Changing an antibody Fv against a Synechococcus DUF2555 protein

The starting design is an antibody Fv modelled against a DUF2555 domain-containing protein from an unclassified Synechococcus.

Target: MSATPITPERLAAFDEAAIAELAQRLDDDDYPNPFEALQDWHLIRALAIHRPELARPYVHLVDQEPFDEE

Starting design: VH: EVQLVQSGAEVKKPGSSVKVSCKASGGTFRNSAFSWVRQAPGQGLEWMGVILILYDRVNYAQKFQGRVTITADESTSTAYMELSSLRSEDTAVYYCARVLISSREGASWGQGTLVTVSS VL: NFMLTQPHSVSESPGKTVTISCTRSSGKKIGRNLQWYQQRPGSAPTTVIYEYKKRSSGVPDRFSGSIDSSSNSASLTISGLKTEDEADYYCQSMESRKFYSVFGGGTKLTVL

The two are predicted to dock like this:
């Protein structure tokens, strides 16, 4: 398994259906390993920064750290 | 082949600390998650915590929060677990286990390190 | 936090099939982050199954893993039992976003 880069092109390609699917995976938290969970979390965080109008319904997922505490 | 070699057995007094090392070979150390798991005599496996090297992130089991510190040294490809304020109940074999990001094999396990806490 | 419950022991004859269960406590459904480890006496654990159904390298195909959503459990199935399969077996699962893991209590498999 390898990480797909988060590029401007990849972020620009997201539509409402794509981010809803991403958010659903994060909500379900049924990942086979923690690396896949981290990949999705970094992706939705990047969307919140670069596509805020698209990410607005999912701010609760963006504000969560992958780990509970620092 | 991925291999994990742990430091040798230790005998400790109550109230002291122990630091167990886990040297990894094979695979890219940065792409590793290391878990620490212990097993008291005659008992099952107990998860203590994990470090994800690439993200420099750790998480600990609540039972050990405040007493355990998990670290890694990329320059020596070595993960560490330090347990402080030792008590007799901490007598156990301590294992490290490594998962690589692109693993097709699941976790690799170290040979274990016996830590005996006695006065 | 959650618990994983395993039977304390199971036994079966050589050549037969045994299934070891691993049931997650109520709350969340059992998921794909589910491993099985084998531990022989005096030895470190070794990985048999990871990601609920994938066999680790070198593990015979008579070992298989599965999940049953209706009972909220995972199963390790060992067919064609051999005496060398006698060991303790542990399931383990991690909440992937929180990196928090739990082991089952372990199951002693006896091959009679």
């Amino acid at each position: 398994m390898s990480a797909t880069p988060i590029t401007p092109e990849r972020l620009a390609a997201f539509d409402e259906a794509a981010i809803a699917e991403l958010a659903q995976r994060l909500d379900d938290d049924d990942y086979p390993n923690p690396f896949e969970a981290l990949q999705d979390w970094h992706l939705i965080r990047a969307l919140a920064i670069h596509r805020p109008e698209l990410a607005r319904p999912y701010v609760h997922l963006v504000d969560q750290e992958p780990f509970d505490e620092e | 082949e991925v291999q994990l070699v742990q430091s040798g057995a230790e005998v400790k007094k109550p109230g002291s600390s122990v630091k167990v090392s886990c040297k990894a070979s094979g695979g890219t150390f940065r792409n590793s998650a290391f878990s620490w798991v212990r097993q008291a005599p005659g008992q099952g496996l107990e998860w203590m915590g994990v470090i994800l090297i690439l993200y420099d992130r750790v998480n600990y089991a609540q039972k050990f929060q405040g007493r355990v510190t998990i670290t890694a040294d990329e320059s020596t490809s070595t993960a560490y677990m330090e347990l402080s304020s030792l008590r007799s109940e901490d007598t156990a074999v301590y294992y490290c286990a490594r998962v690589l990001i692109s693993s097709r094999e699941g976790a690799s396990w170290g040979q274990g390190t016996l830590v005996t806490v006695s006065s | 936090n959650f618990m994983l419950t395993q039977p304390h022991s199971v036994s079966e004859s050589p050549g037969k099939t045994v299934t070891i269960s691993c049931t997650r406590s109520s709350g969340k459904k059992i998921g794909r982050n589910l491993q099985w480890y084998q531990q022989r006496p005096g030895s470190a654990p070794t990985t048999v199954i990871y990601e609920y159904k994938k066999r680790s390298s070198g593990v015979p195909d008579r070992f298989s893993g599965s999940i049953d959503s209706s009972s909220n459990s995972a199963s390790l199935t060992i067919s064609g039992l051999k005496t060398e399969d006698e060991a303790d077996y542990y399931c383990q699962s991690m909440e992937s976003r929180k990196f928090y893991s739990v082991f089952g209590g372990g199951t002693k498999l006896t091959v009679l």

All structures and binding outcomes here come from computation, and none has been measured. Numbering runs sequentially along each chain. Binder residues carry VH or VL, and residues without a chain label are the target's.

The heavy chain covers a hydrophobic patch: VH A33, VH L52 and VH I101 gather around the target's helical F35, while VH Y55 rests on L38 and H42. VL M94 and VL F99 meet neighbouring P34. Acidic target loops supply salt bridges, D29 to VL K28, D30 to VL R32 and E65 to VH R57. Each round alters the reference, meaning the best design so far, and is judged against it.

Problem 1. VH Y55 lies against L38 and H42, and VL E51 touches P32 and hydrogen-bonds to target N33. I need a binder at least as good as the reference. Does VH Y55H with VL E51S clear that bar?

Solution. No, it is predicted to fall short. The histidine keeps L38 but trades H42 for F35, and the serine only grazes P32. Both side chains are shorter, so lost reach is a plausible cause, though either change could be responsible.

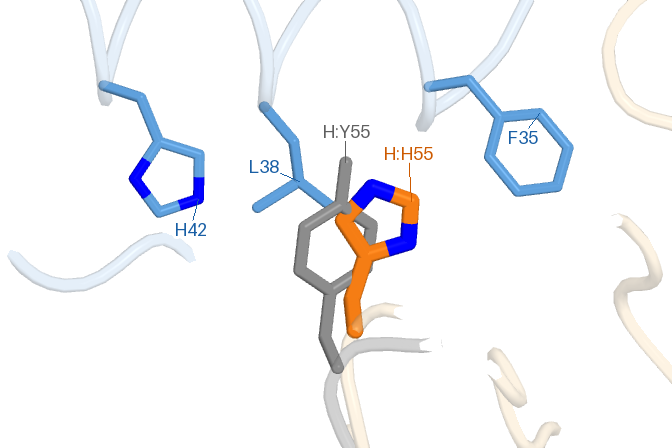
VH Y55H beside F35, L38 and H42, with the old side chain gray, the new one orange and target residues blue. The close-ups each come from a single predicted structure, whose polar contacts are dashed; the text goes by what most predictions agree on, which may be fewer bonds.

Problem 2. VH L52 touches F35. VL R32 lies against D30 and P32, with hydrogen bonds and a salt bridge to D30. If VH L52Y and VL R32A were made, would you call the result a stronger or weaker binder?

Solution. Weaker, by prediction. The variant cannot be placed reliably on the target, so its contacts offer no explanation. Tyrosine might crowd F35, and alanine cannot form a salt bridge, but neither is shown to be the cause.

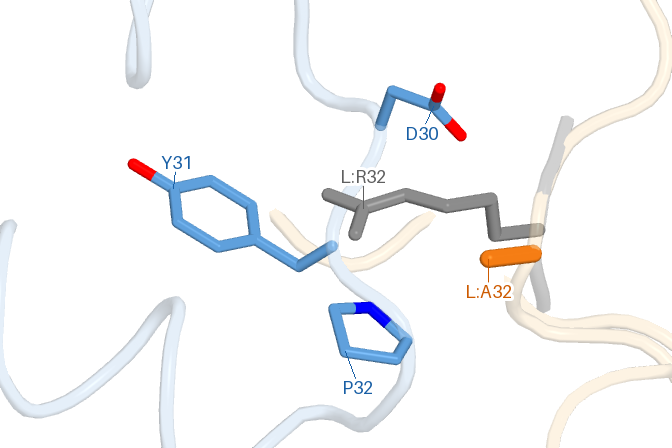
VL R32A with target D30, Y31 and P32.

Problem 3. VH N59 rests on F67, and VH L100 just brushes F35. I'm tempted to drop VH N59V with VH L100W from the panel. Would that mean missing a better binder?

Solution. No, it is expected to bind about the same. The valine has no lasting contact with the target, and the tryptophan still only brushes F35. Extra bulk probably adds little when it hardly reaches the target.

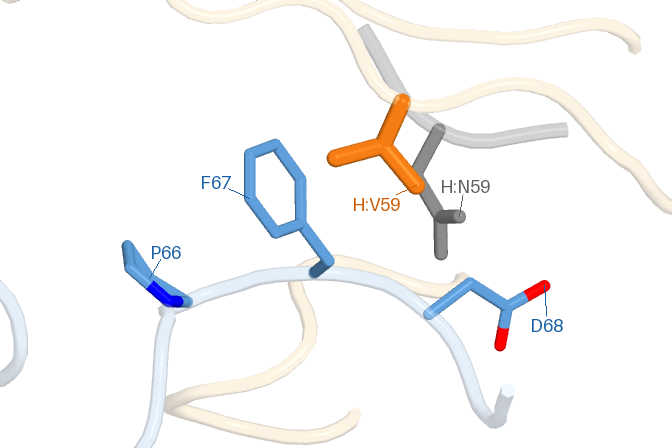
VH N59V with target P66, F67 and D68.

Problem 4. VL G31 has only a glancing contact with D30, as VL K98 does with P66. Is VL G31N with VL K98Y an upgrade?

Solution. No, the prediction is more of a sidegrade. The asparagine touches D30 and hydrogen-bonds to the D29 backbone, while the tyrosine bonds to Q64 and lies along E65 and P66. Losses elsewhere, including the bond from VL S96 to Y31, may cancel these gains.

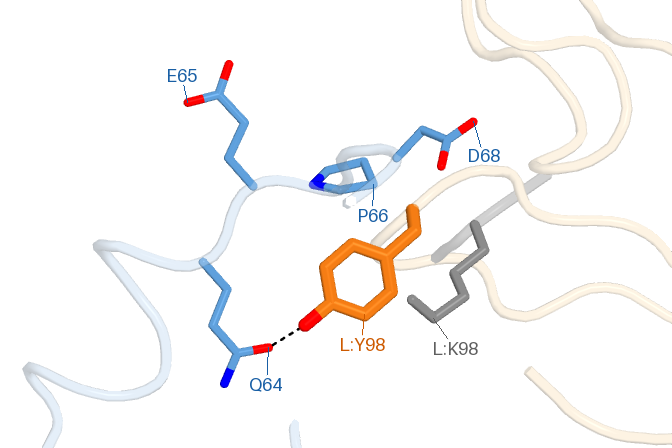
VL K98Y with target Q64, E65, P66 and D68.

Problem 5. VL K28, in CDR-L1, forms a salt bridge with D29. Would the VL K28R variant outcompete the reference for the target?

Solution. Plausibly not; as modelled, they look evenly matched. Arginine gives up the salt bridge and hydrogen-bonds to the backbones of D27 and D28, apparently an even exchange of polar contacts.

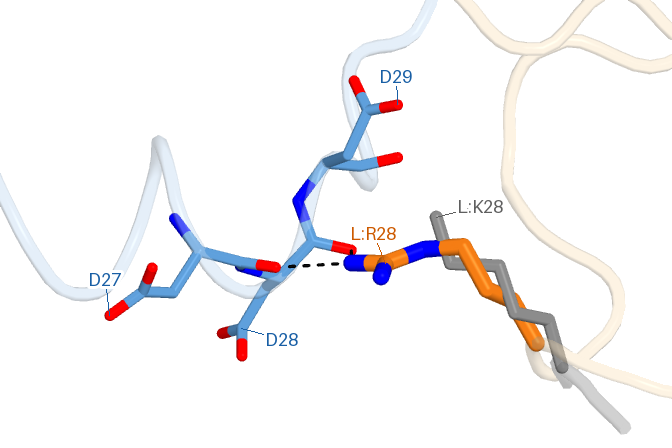
VL K28R with target D27, D28 and D29.

Problem 6. VL R32 pairs with D30, and VL F99 in CDR-L3 spans P34, L38, P66 and F67. I need to at least equal the reference. Does VL R32D with VL F99L manage that?

Solution. Yes, it matches it in predicted binding, and the reference stays. The aspartate keeps the backbone hydrogen bond to D30 but brings like charges together. The leucine retains only P34, while VH L52 gains P34 and L38. Closer heavy-chain packing may offset the repulsion, or the salt bridge may matter little.

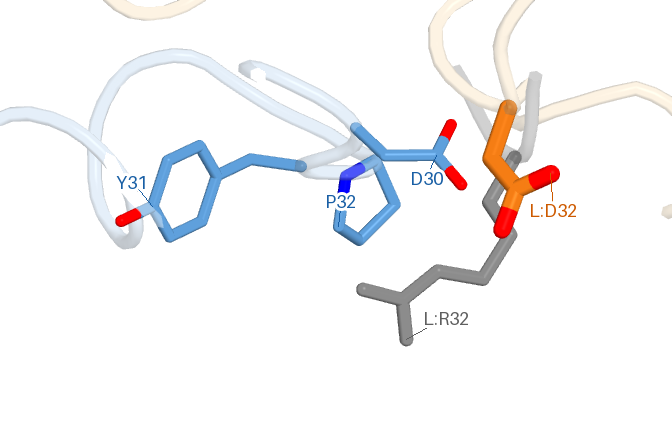
VL R32D with target D30, Y31 and P32.

Problem 7. VH S32, in CDR-H1, makes no consistent contact with the target. Would VH S32A give a stronger or weaker binder?

Solution. Neither; computed binding is comparable to before. Alanine just grazes F35, and VH N59 loses F67. The position seems too peripheral for so small a change to matter.

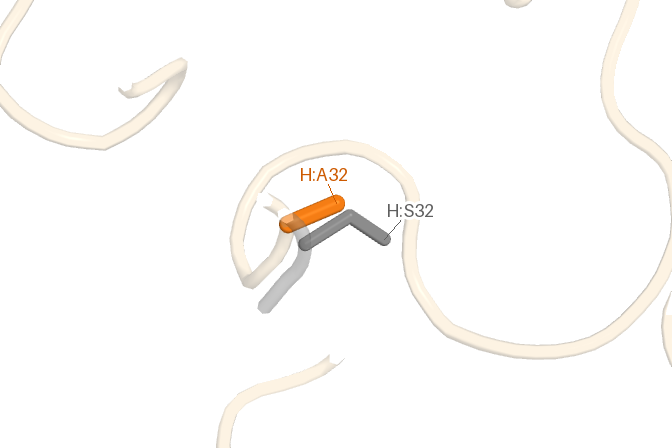
VH S32A, with no target residue near enough to be drawn.

Problem 8. VL S96 touches Y31 and hydrogen-bonds to its backbone. I'm tempted to drop VL S96L. Would I miss a better binder?

Solution. No, predicted binding is about the same. Leucine loses the hydrogen bond but spreads over target Y31, N33, P34 and A37, while VL R97 loses its packing against L26. The broader nonpolar contact probably just repays what is lost.

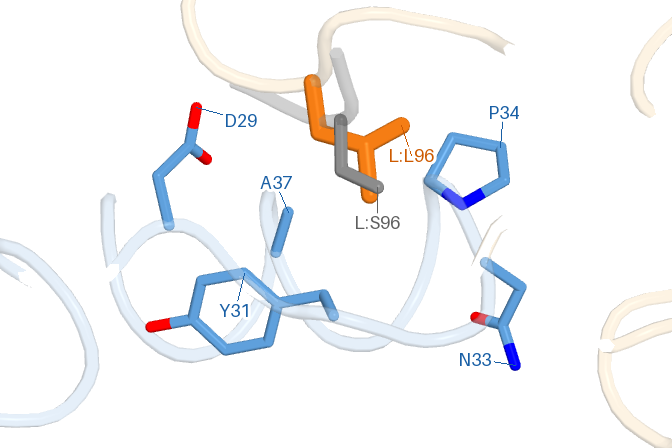
VL S96L with target D29, Y31, N33, P34 and A37.

Problem 9. The reference is still the starting design, where VL S96 bonds to Y31 and VL F99 touches P34, L38, P66 and F67. Is VL S96T with VL F99Q an upgrade?

Solution. Yes, a predicted upgrade, and both changes enter the reference. Threonine hydrogen-bonds to D29 and sits against target Y31, N33 and P34. Glutamine keeps only L38, but VH L52 gains P34 and VL N33 bonds to the P32 backbone. Threonine's added methyl group may help, or removing the ring may let neighbours settle closer; this round cannot separate the two.

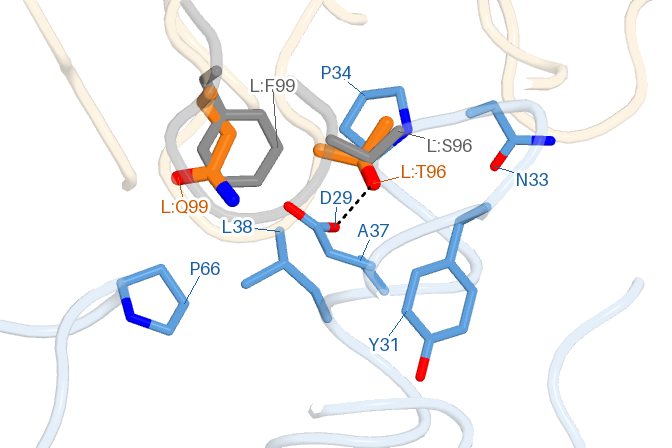
VL S96T and VL F99Q with target D29, Y31, N33, P34, A37, L38 and P66.

Problem 10. VH Y55 now covers F35, L38 and H42, and VL M94 rests on P34. Would VH Y55L with VL M94F outcompete the reference?

Solution. No, it is predicted to lose by a wide margin. The leucine reaches only L38, and the phenylalanine hardly meets P34. The Fv shifts on the target, taking VH A33 off F35 and VH L52 off both P34 and F35. Losing tyrosine's broad face, replacing flexible methionine with a rigid ring, or both may unseat the hydrophobic centre.

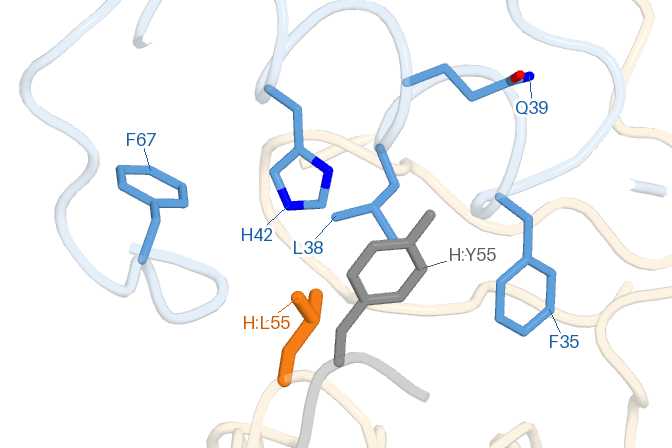
VH Y55L with target F35, L38, Q39, H42 and F67.

Problem 11. VH L52 touches P34 and F35, and VL M94 touches P34. I need a binder no worse than the reference. Does VH L52V with VL M94Y clear that bar?

Solution. No, its computed binding falls short. Valine keeps F35 but exchanges P34 for L38. Tyrosine does contact P34, yet nearby VL T96 loses target N33 and P34. A ring at VL 94 may disturb the fit around this proline, although the shorter valine could equally be responsible.

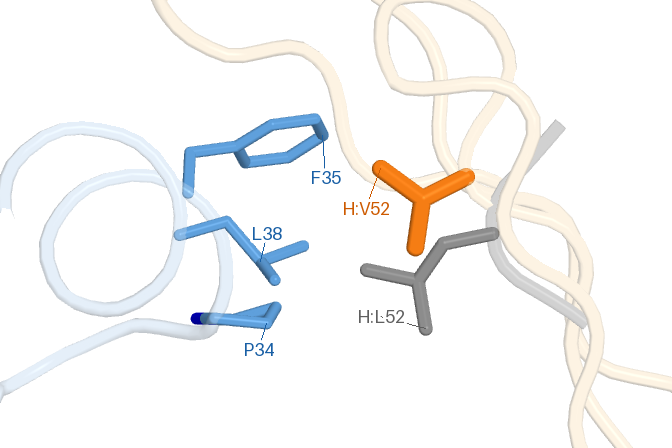
VH L52V with target P34, F35 and L38.

Problem 12. VL R97 lies against L26 and D29, hydrogen-bonds to Q64 and the L26 backbone, and bonds to D29 through its own backbone. Would VL R97P make a stronger or weaker binder?

Solution. Weaker, the prediction says. Proline retains only a faint touch on D29, and VL T96 comes away from target Y31 and N33. Proline has neither arginine's reach nor a backbone NH to donate, which likely explains the lost network.

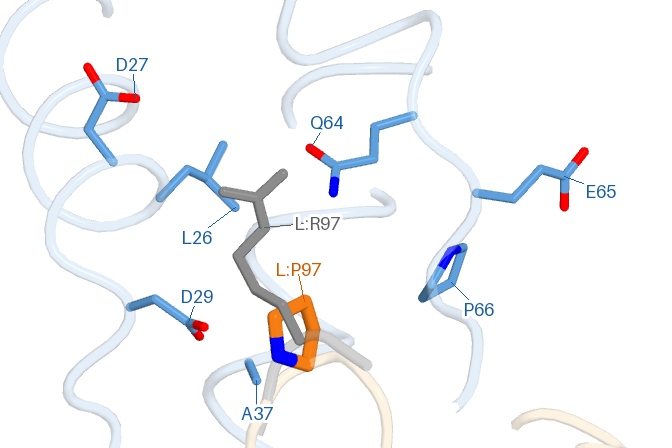
VL R97P with target L26, D27, D29, A37, Q64, E65 and P66.

Problem 13. VH V99, in CDR-H3, skims F35. I'm tempted to drop VH V99L from the panel. Would that mean missing a better binder?

Solution. Yes, keep it; it is predicted to bind better and becomes the reference. Leucine sits against F35 with no other contacts gained or lost. Its extra carbon probably closes a gap beside the aromatic ring and buries more nonpolar surface.

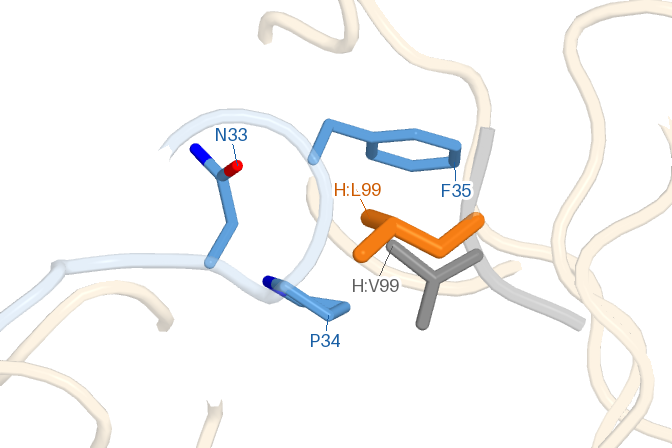
VH V99L with target N33, P34 and F35.

Problem 14. VH S32 now grazes F35, while VL R32 touches P32 and holds D30 through hydrogen bonds and a salt bridge. Is VH S32R with VL R32K an upgrade?

Solution. No, a predicted downgrade. The new VH arginine still only grazes F35. The lysine touches D30 and P32 and keeps its own backbone bond, but loses the salt bridge and the bond to the D30 backbone. Positive charge alone apparently cannot reproduce arginine's geometry, though the VH change may also carry a cost.

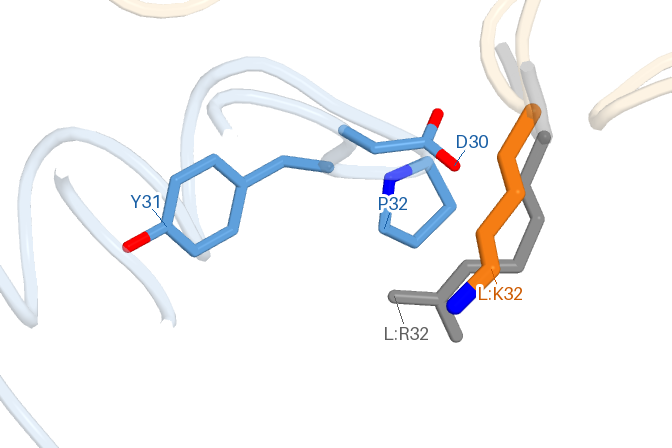
VL R32K with target D30, Y31 and P32.

Problem 15. VH I101 rests on F35, and VL Q99 on L38. Would VH I101M with VL Q99G outcompete the reference?

Solution. Yes, by prediction it plausibly would, and both changes are carried forward. Methionine keeps F35 and extends to S2 and A3. Glycine scarcely meets F67, but VH V50 and VH L52 now lie against that ring, and VH R57 regains its salt bridge with E65. Methionine's reach may help, as may the room glycine leaves for this target loop to approach VH. Neither change is tested alone.

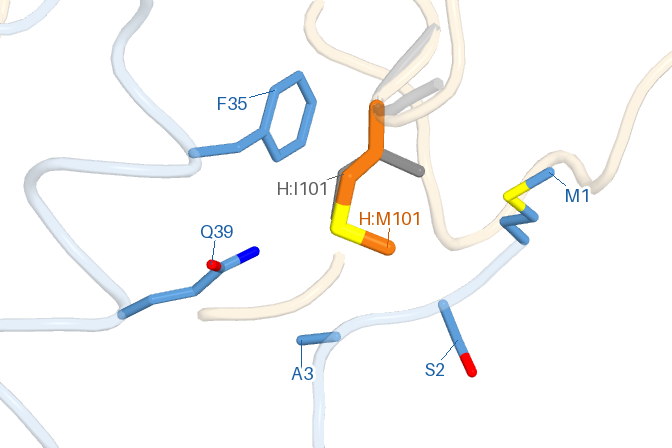
VH I101M with target M1, S2, A3, F35 and Q39.

Problem 16. VL T96 sits against target Y31, N33 and P34. I need a binder at least as good as the reference. Does VL T96S clear that bar?

Solution. Yes, it is predicted to match it, so the reference keeps threonine. Serine gives up target N33 and P34 but restores the hydrogen bond to the Y31 backbone. This even trade hints that VL F99Q mattered more in round 9, though the surrounding residues have since changed.

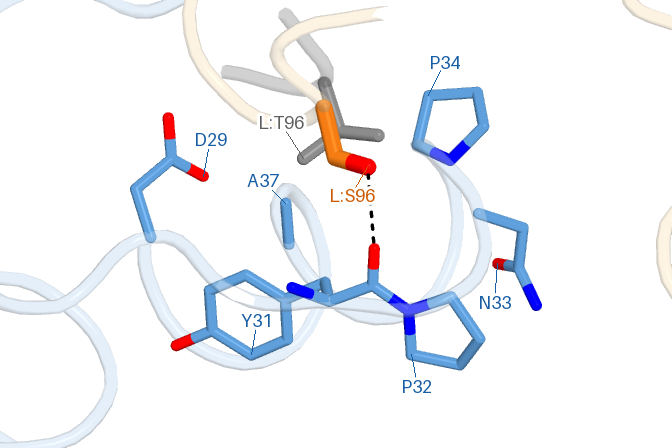
VL T96S with target D29, Y31, P32, N33, P34 and A37.

The best design overall comes from round 15. It differs from the start by VH V99L, VH I101M, VL S96T and VL F99G, and it is predicted to bind far better, with a confidently modelled interface.

Final design: VH: EVQLVQSGAEVKKPGSSVKVSCKASGGTFRNSAFSWVRQAPGQGLEWMGVILILYDRVNYAQKFQGRVTITADESTSTAYMELSSLRSEDTAVYYCARLLMSSREGASWGQGTLVTVSS VL: NFMLTQPHSVSESPGKTVTISCTRSSGKKIGRNLQWYQQRPGSAPTTVIYEYKKRSSGVPDRFSGSIDSSSNSASLTISGLKTEDEADYYCQSMETRKGYSVFGGGTKLTVL

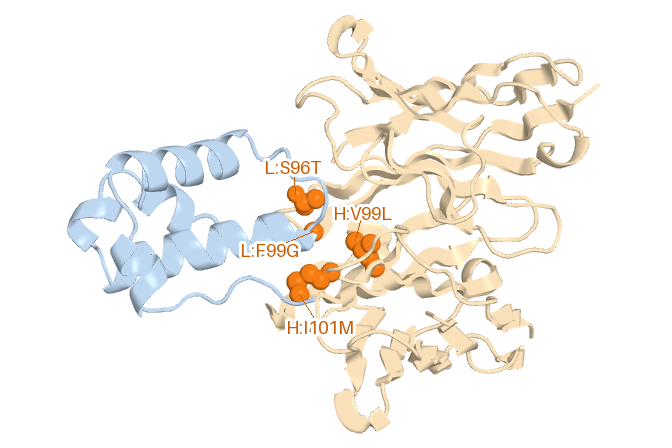
The whole final complex, with the target pale blue, the binder pale orange and side chains that differ from the start as orange spheres.

Against this target, the predictions favor close hydrophobic cover of P34, F35 and L38. VH A33, VH L52, aromatic VH Y55 and flexible VL M94 supply much of it. Leucine at VH 99 is the one gain traced to a single change. Methionine at VH 101 and glycine at VL 99 are favored as a pair, with the target's N-terminus and F67 both meeting the heavy chain.

Along the acidic loops, the predictions favor long, basic hydrogen-bond donors, most clearly VL R97. Lysine or arginine serves at VL 28, and VH R57 pairs with E65, though it is never varied. Arginine is the cautious choice at VL 32, although aspartate is tolerated alongside VL F99L. VL 96 accepts serine, threonine or leucine.

The predictions argue against proline at VL 97. On the less certain evidence of paired changes, they also disfavor rings at VL 94, smaller residues at VH 55 or VL 51, tyrosine or valine at VH 52, alanine or lysine at VL 32, and arginine at VH 32. Above all, they favor keeping the heavy chain seated on P34 and F35.